Interviewer: The target is galectin-5-like isoform X1 from Mercenaria mercenaria: MAHDEVFSTKSPPVPFVYNFGQLTTGKLVKIDGVSHANPSRFTIYIQQGGDREPHEIGMCFDARFKFNADKHVIVRNHKQGGWGTEERDIPFFPFHEGKPFSITILFQQNCFKVTVNNTDFLEFSHRFRPMEYQNTVRIDGDVQLSQVVILQRISYGQQETSTVYGECV

The starting minibinder is: MDLTLEDLQEAMKEPAEERARRLERYKEKYLSGLSMEARFYLATAISAAMEGDEEALRYFWKPFEEALRQ

Backbone model:
């Protein structure tokens, strides 16, 4: 269905930082990459501004292959005046050392909806509002990026997310 | 499940339009009714076939089969 391409780049360096402007309902960030052959972790941030220590982070998606005591976990959190409570539950760890992946992060009214390899994977409910100032995607860690695309869905509400649980409207 | 790795490999040999139609029929027929993990790996394998990535197809077929046995 209808959407506008806001930004696209191929094989950008890591760390990758891009300010896409206002975070509006229907904004979608698509990340295609390959994890390193012997990775520790990689992280995706939707955050306010391009700093490495931003004041606010709407969502941190931290895929840990092997980091401290964590093995094959994905940590999600927010930052506003400090880090919040981590969410760690996942149905399974979908990333494979040295293998390609595709991640989408869709900003919806009440959550970020995440797919991996074009399959619905998890949701992260918004921890604070307004989110419009979370205007930057940052990607860092043990990953090579083949593509980053940012889209804005035009008719999000009509296309409906009434599929499965994702009543994140 | 009667879909095989060879079926996907044969689909990869089709011109892009026929490949896309064949692979979409496989998604429609085989993805529903699978566990979440099996569905994930089959979808990943089909996407690899769509893109002509034989190595990824073979790699993700194995965890798909393992997920089916659960």
């Amino acid at each position: 269905m209808a959407h506008d391409e806001v930004f696209s780049t191929k094989s950008p360096p890591v760390p990758f930082v891009y300010n896409f402007g206002q975070l509006t309902t229907g904004k979608l960030v698509k990340i295609d990459g390959v994890s390193h052959a012997n990775p520790s972790r990689f992280t995706i941030y939707i955050q306010q501004g391009g700093d490495r220590e931003p004041h606010e982070i709407g969502m941190c998606f931290d895929a840990r292959f092997k980091f401290n005591a964590d093995k094959h976990v994905i940590v999600r959190n927010h930052k506003q005046g400090g880090w919040g409570t981590e969410e760690r539950d996942i149905p399974f760890f979908p990333f494979h050392e040295g293998k390609p992946f595709s991640i989408t992060i869709l900003f919806q009214q009440n959550c970020f909806k995440v797919t991996v390899n074009n399959t619905d994977f998890l949701e992260f409910s918004h921890r604070f509002r307004p989110m419009e100032y979370q205007n930057t995607v940052r990607i860092d860690g043990d990953v090579q990026l083949s593509q980053v695309v940012i889209l804005q869905r035009i008719s999000y509400g009509q296309q409906e997310t009434s599929t499965v649980y994702g009543e994140c409207v | 499940m009667d879909l095989t790795l060879e079926d996907l490999q044969e689909a990869m040999k089709e011109p892009a339009e026929e490949r896309a139609r064949r692979l979409e029929r496989y998604k429609e027929k085989y993805l529903s009714g699978l566990s979440m993990e099996a569905r994930f790996y089959l979808a990943t394998a089909i996407s690899a076939a769509m893109e002509g990535d034989e190595e990824a197809l073979r790699y993700f077929w194995k965890p798909f089969e393992e997920a089916l046995r659960q």

Designer: The structures and binding effects, however plausible, are computed predictions rather than measurements.

Interviewer: Take F40->T/F60->L. The binder's F40 lies against the target's F92, P94, V116, N117 and T119, and its F60 against H96. Is this mutant predicted to bind more strongly than the start?

Designer: No, far more weakly, with no reliable bound arrangement. Losing two aromatic rings probably removes much of the packing surface, though their effects can't be separated.

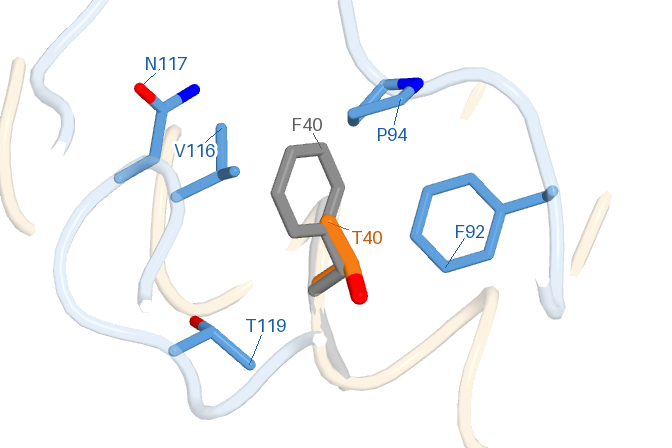
F40->T overlaid on the earlier pose near target F92, P94, V116, N117 and T119, with the old side chain gray, the new orange and target residues blue. These views use one predicted model apiece and draw its polar contacts as dashes; the discussion ignores those that don't recur across predictions.

Interviewer: In A43->K/Y59->F, binder A43 grazes target T119, while binder Y59 rests on H96 and K99 and hydrogen-bonds to H96. What do you predict?

Designer: Probably stronger engagement, making this the best design so far. K43 hydrogen-bonds to the target's N118 backbone, F59 keeps the ring packing, and binder E55 gains a salt bridge with K99. Either change could be responsible.

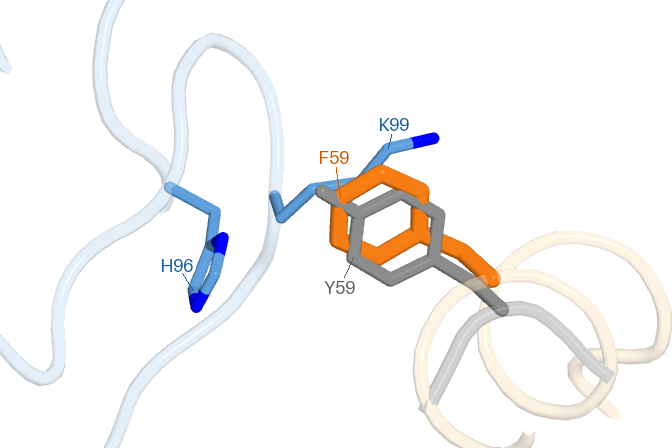
Y59->F beside target H96 and K99.

Interviewer: Binder M36, on helix 3, touches target P91, F92 and F121. Is M36->V harmful or helpful?

Designer: Harmful, the prediction says. Valine reaches only P91, and although binder Y41 picks up F92, the polar links from K43, T44 and E55 disappear. Methionine's length may help seat the helix.

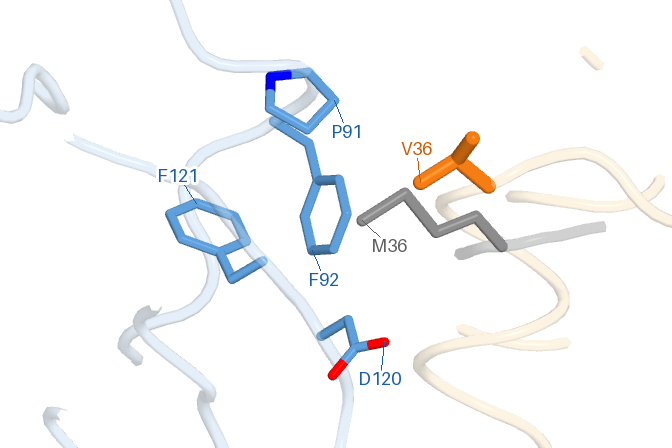
M36->V among target P91, F92, D120 and F121.

Interviewer: Consider T44->S/D53->Y/F59->Q/F60->S. Binder T44 hydrogen-bonds to target N117, D53 brushes P100, and both phenylalanines lean on H96 and K99. Stronger or weaker?

Designer: Much weaker in the model, which cannot place it convincingly. I suspect the two rings lost from helix 4, but no change is isolated.

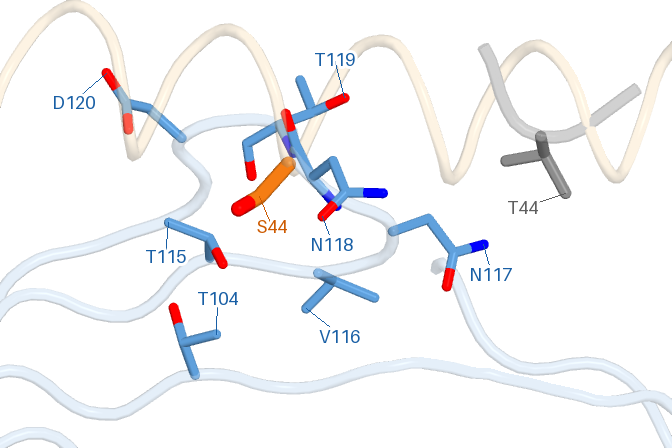
T44->S overlaid on the earlier pose, near target T104 and T115 through D120.

Interviewer: In P15->E/S32->G/T44->S/F59->Y, binder loop residues P15 and S32 have no steady contacts, T44 bonds to target N117, and F59 covers H96 and K99. Does this hurt binding?

Designer: Yes, severely, by prediction, and no dependable complex emerges. Glycine might loosen the loop, or the restored hydroxyl at 59 might fit poorly now.

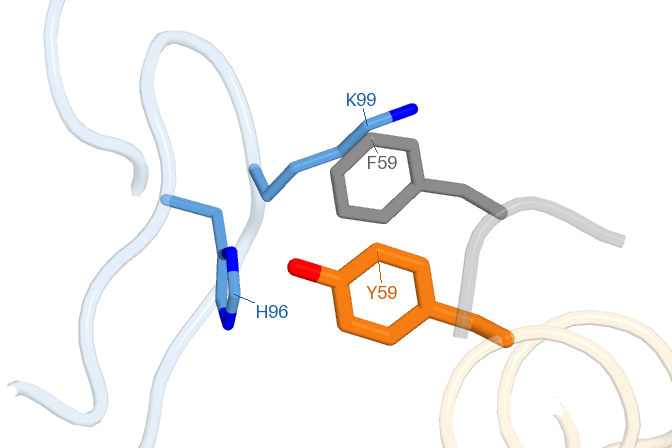
F59->Y near target H96 and K99.

Interviewer: Binder S47 only skims target N118. Does S47->Q beat the best design so far?

Designer: No, predicted binding is equivalent, so serine stays. Glutamine also just skims N118, so its extra length seems to add nothing.

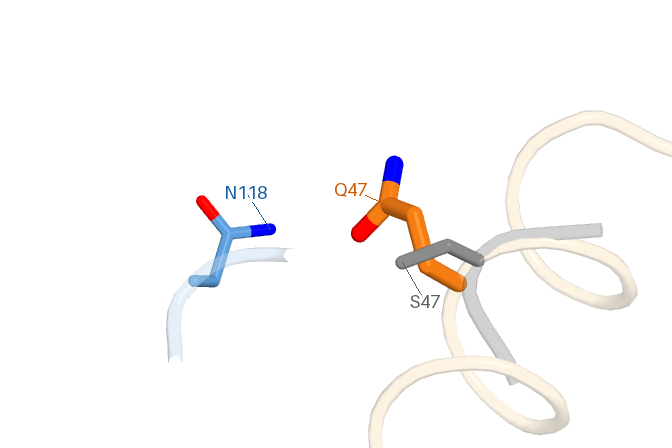
S47->Q beside target N118.

Interviewer: Binder P63, in helix 4, makes no lasting target contact. What should P63->Q do?

Designer: Probably strengthen engagement, and it carries forward. Q63 settles against the target's H96, while binder F60 moves from H96 to P100. Proline lacks the backbone hydrogen that helices use for bonding, so replacing it may also steady this one.

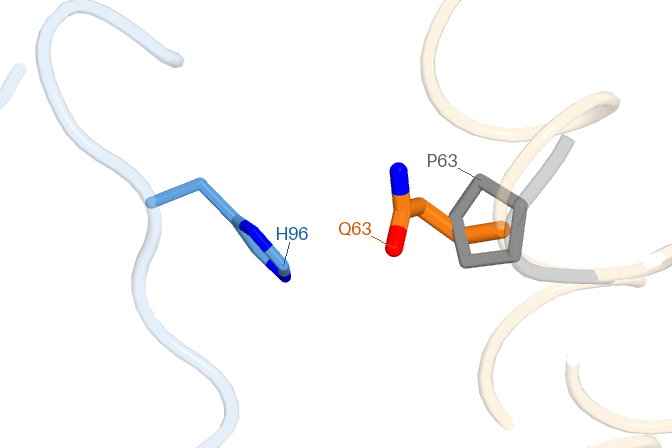
P63->Q beside target H96.

Interviewer: Binder E37 rests against target F92. Is E37->N harmful or helpful?

Designer: Apparently harmful in the model. Asparagine still touches F92 and binder S47 gains a hydrogen bond to N118, but Q63 leaves H96. The contacts give no clear cause, though asparagine generally suits helices less well.

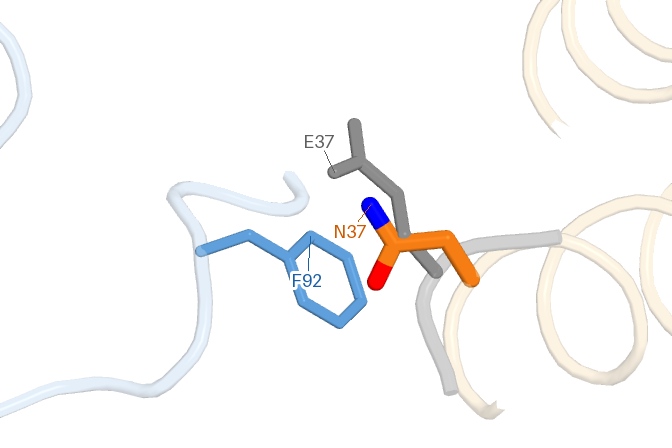
E37->N beside target F92.

Interviewer: Binder Y41 both lies against and hydrogen-bonds to target H96. Is Y41->G stronger or weaker?

Designer: Far weaker, computationally, with no trustworthy placement. Glycine offers neither ring nor hydroxyl, and its flexibility may also unsettle helix 3.

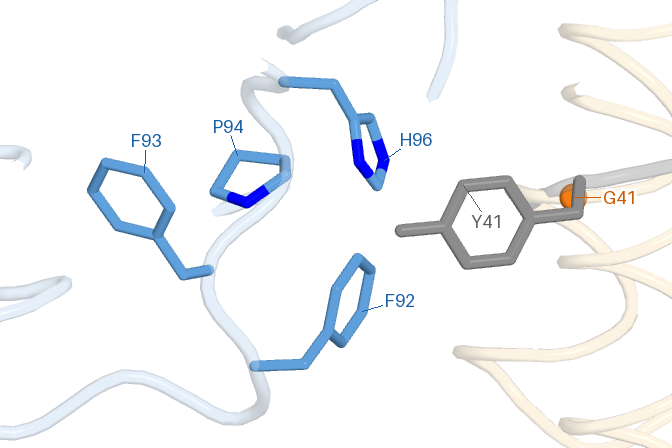
Y41->G near target F92, F93, P94 and H96.

Interviewer: Does F59->W, at the binder's ring against target H96 and K99, hurt binding?

Designer: Yes, a large loss is predicted. Tryptophan keeps K99 but loses H96, and binder E55's salt bridge and Q63's contact go too. The bigger ring probably fits poorly here.

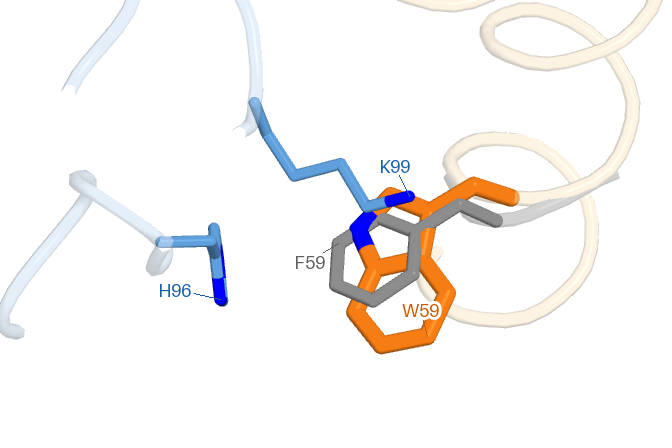
F59->W beside target H96 and K99.

Interviewer: Binder F40 sits among target F92, P94, V116, N117 and T119. Is F40->Y stronger than the best design so far?

Designer: No, it is modelled as far weaker. Tyrosine keeps those neighbors and adds hydrogen bonds to N117 and the P94 backbone, while binder T44 stops packing against N117. The contacts hardly explain such a drop. Perhaps burying a hydroxyl costs more than its bonds repay.

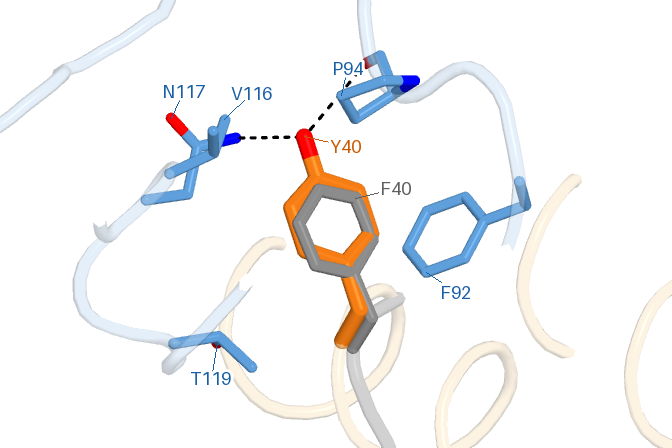
F40->Y among target F92, P94, V116, N117 and T119.

Interviewer: F40->Q/F60->M replaces that same binder ring and the one now on target P100. Your prediction?

Designer: Probably much weaker engagement, with no convincing complex. Polar glutamine seems ill suited to F40's largely nonpolar surroundings, although methionine may share the blame.

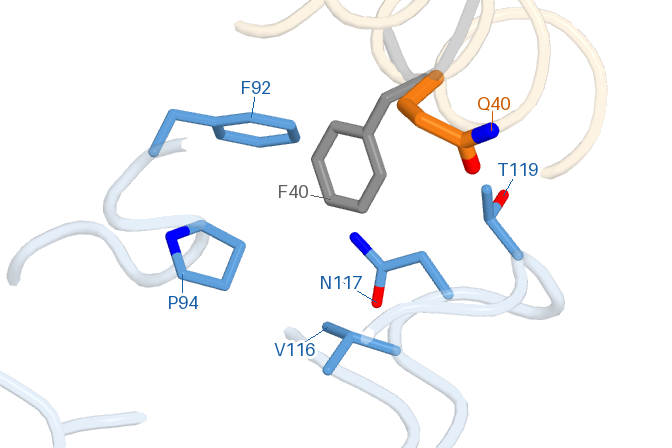
F40->Q overlaid on the earlier pose, among target F92, P94, V116, N117 and T119.

Interviewer: Y41->R/F59->L alters two binder rings touching target H96, with F59 also on K99. Harmful or helpful?

Designer: Very harmful, it appears from the model. The binder shifts, with R41 bonding to the target's P94 backbone and L59 moving to P100. Binder K43 and T44 lose their hydrogen bonds. Those rings may together hold the binder in register.

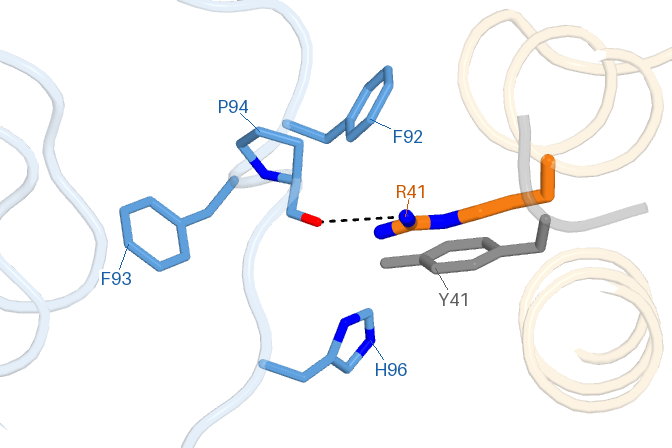
Y41->R near target F92, F93, P94 and H96.

Interviewer: In P15->E/T44->S/E51->N/G52->Q, only binder T44 has a steady contact, packing against and hydrogen-bonding to target N117. Stronger or weaker?

Designer: Stronger by prediction, and all four changes join the best design so far. S44 keeps the hydrogen bond, the other three make no steady contact, and binder Q63 leaves H96. That doesn't explain the gain, but it suggests P15->E and T44->S weren't enough to cause the earlier losses.

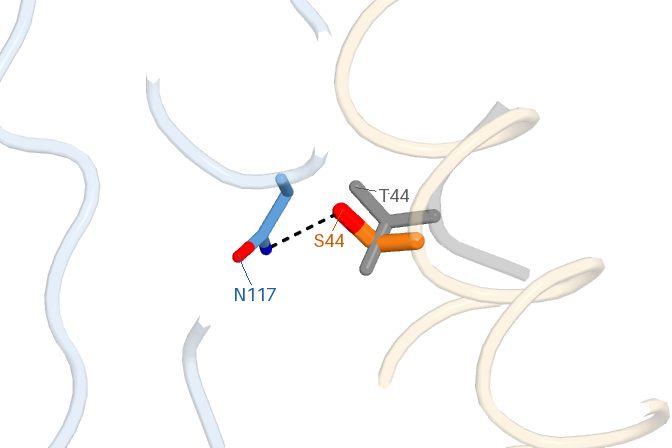
T44->S beside target N117.

Interviewer: Binder E55 forms a salt bridge with target K99, and F59 lies on H96 and K99. Does E55->D/F59->Y hurt?

Designer: Yes, predicted binding falls sharply, leaving no reliable arrangement. Aspartate keeps the charge but may be too short, and the tyrosine is also a suspect.

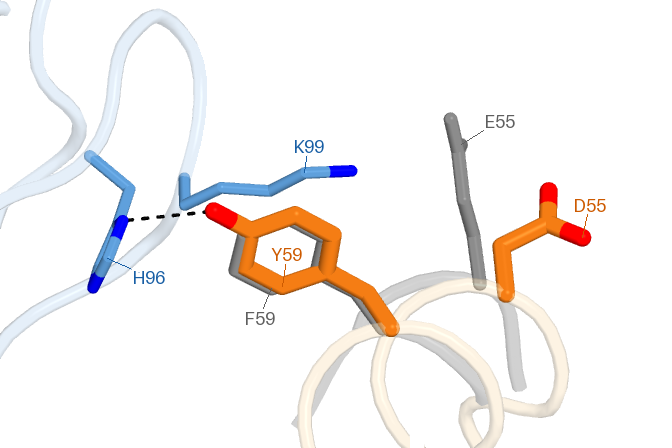
F59->Y and E55->D near target H96 and K99.

Interviewer: F40->Y/F60->L changes the binder rings in the target's F92 patch and on P100. Stronger than the best design so far?

Designer: No, expected to be far weaker. Y40 bonds to target N117, but L60 loses steady contact. Binder Q63 regains H96, yet Y41 stops packing there, and K43 and S44 lose their hydrogen bonds. Since F40->Y was costly alone, the leucine's share is uncertain.

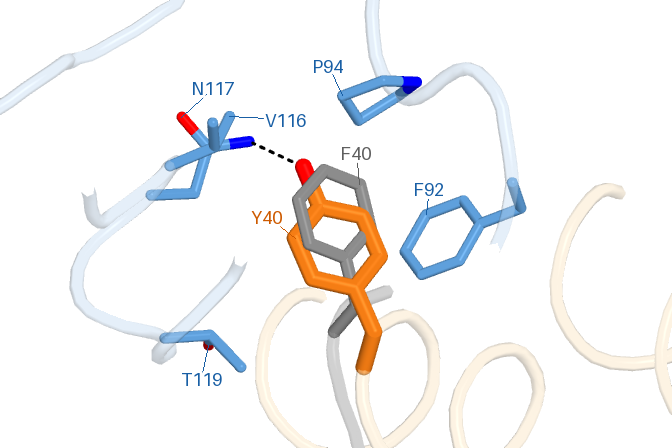
F40->Y among target F92, P94, V116, N117 and T119.

Interviewer: Binder S44 hydrogen-bonds to target N117. What follows from S44->F?

Designer: Probably much weaker engagement. The binder adopts another orientation, with F44 against F92, P94, N117 and T119, the patch F40 occupied. The original arrangement likely has room only for something small, like serine or threonine.

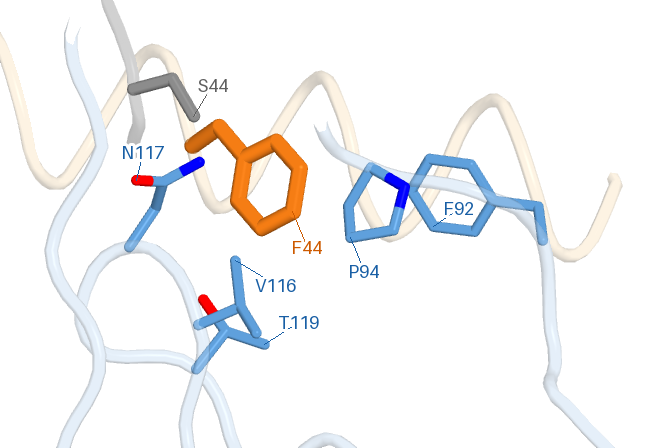
S44->F with target F92, P94, V116, N117 and T119.

Interviewer: In G33->S/F59->Y, binder G33 is a loop residue without steady contacts, and F59 meets target H96 and K99. Harmful or helpful?

Designer: Very harmful, as computed, with no credible placement. Every return to tyrosine has fared badly, which suggests the hydroxyl is unwelcome. But it always came with other changes, and the starting design accommodated it.

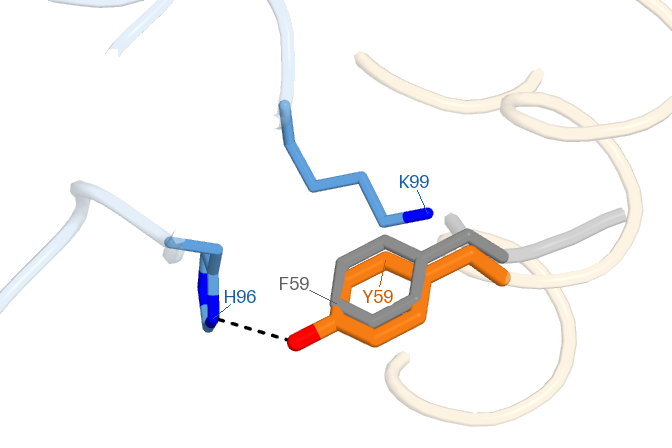
F59->Y near target H96 and K99.

Interviewer: Binder A56, in helix 4, nestles against target P100. Is A56->G stronger or weaker?

Designer: Far weaker in the prediction. Both position 56 and binder F60 lose P100. Alanine's methyl probably supplies close packing while keeping the helix firmer than glycine can.

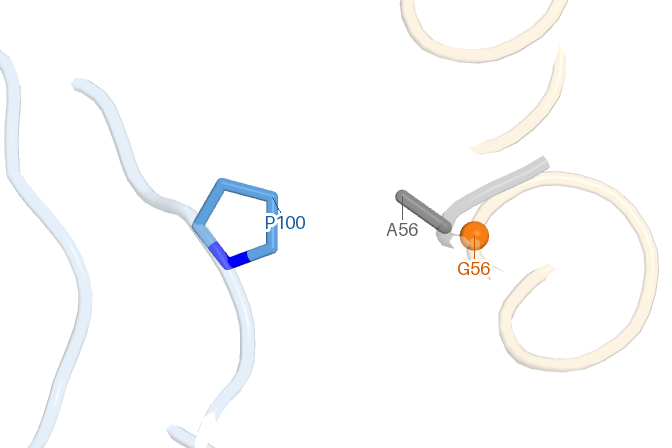
A56->G beside target P100.

Interviewer: Which design comes out best?

Designer: The one carrying P15->E/A43->K/T44->S/E51->N/G52->Q/Y59->F/P63->Q. It is predicted to bind far better than the start, with a confidently modelled interface: MDLTLEDLQEAMKEEAEERARRLERYKEKYLSGLSMEARFYLKSAISAAMNQDEEALRFFWKQFEEALRQ

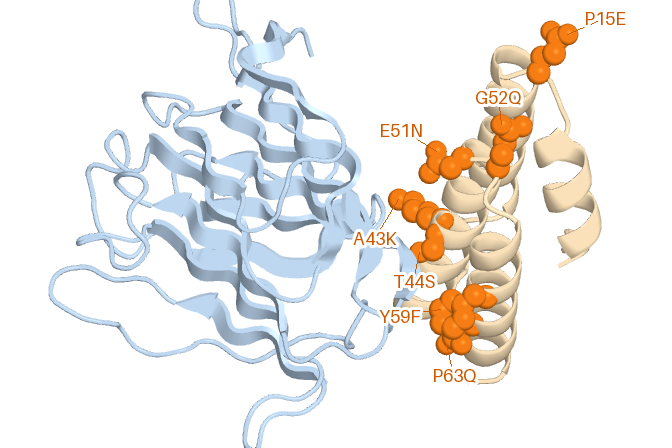
The final complex, with the target pale blue, the binder pale orange and side chains that differ from the start as orange spheres.

Interviewer: What does this target want from a binder?

Designer: The predictions favor closely fitted nonpolar packing with polar contacts alongside. On the binder's helix 3, that means phenylalanine at 40 for the target's F92, P94, V116, N117 and T119, and tyrosine at 41 for H96. Long side chains, M36 and E37, cover the P91 and F92 region. A small hydroxyl side chain at 44 bonds to N117, while K43 and S47 bond to N118.

On helix 4, they favor phenylalanine at 59 against the target's H96 and K99, glutamate at 55 to pair with K99, and A56 and F60 against P100. Glutamine does better than proline at 63, though its contact with H96 seems dispensable.

They argue against glycine at 41 or 56, bulk at 44, shorter side chains at 36 or 37, tryptophan and possibly tyrosine at 59, and a hydroxyl on the ring at 40, even when it adds hydrogen bonds.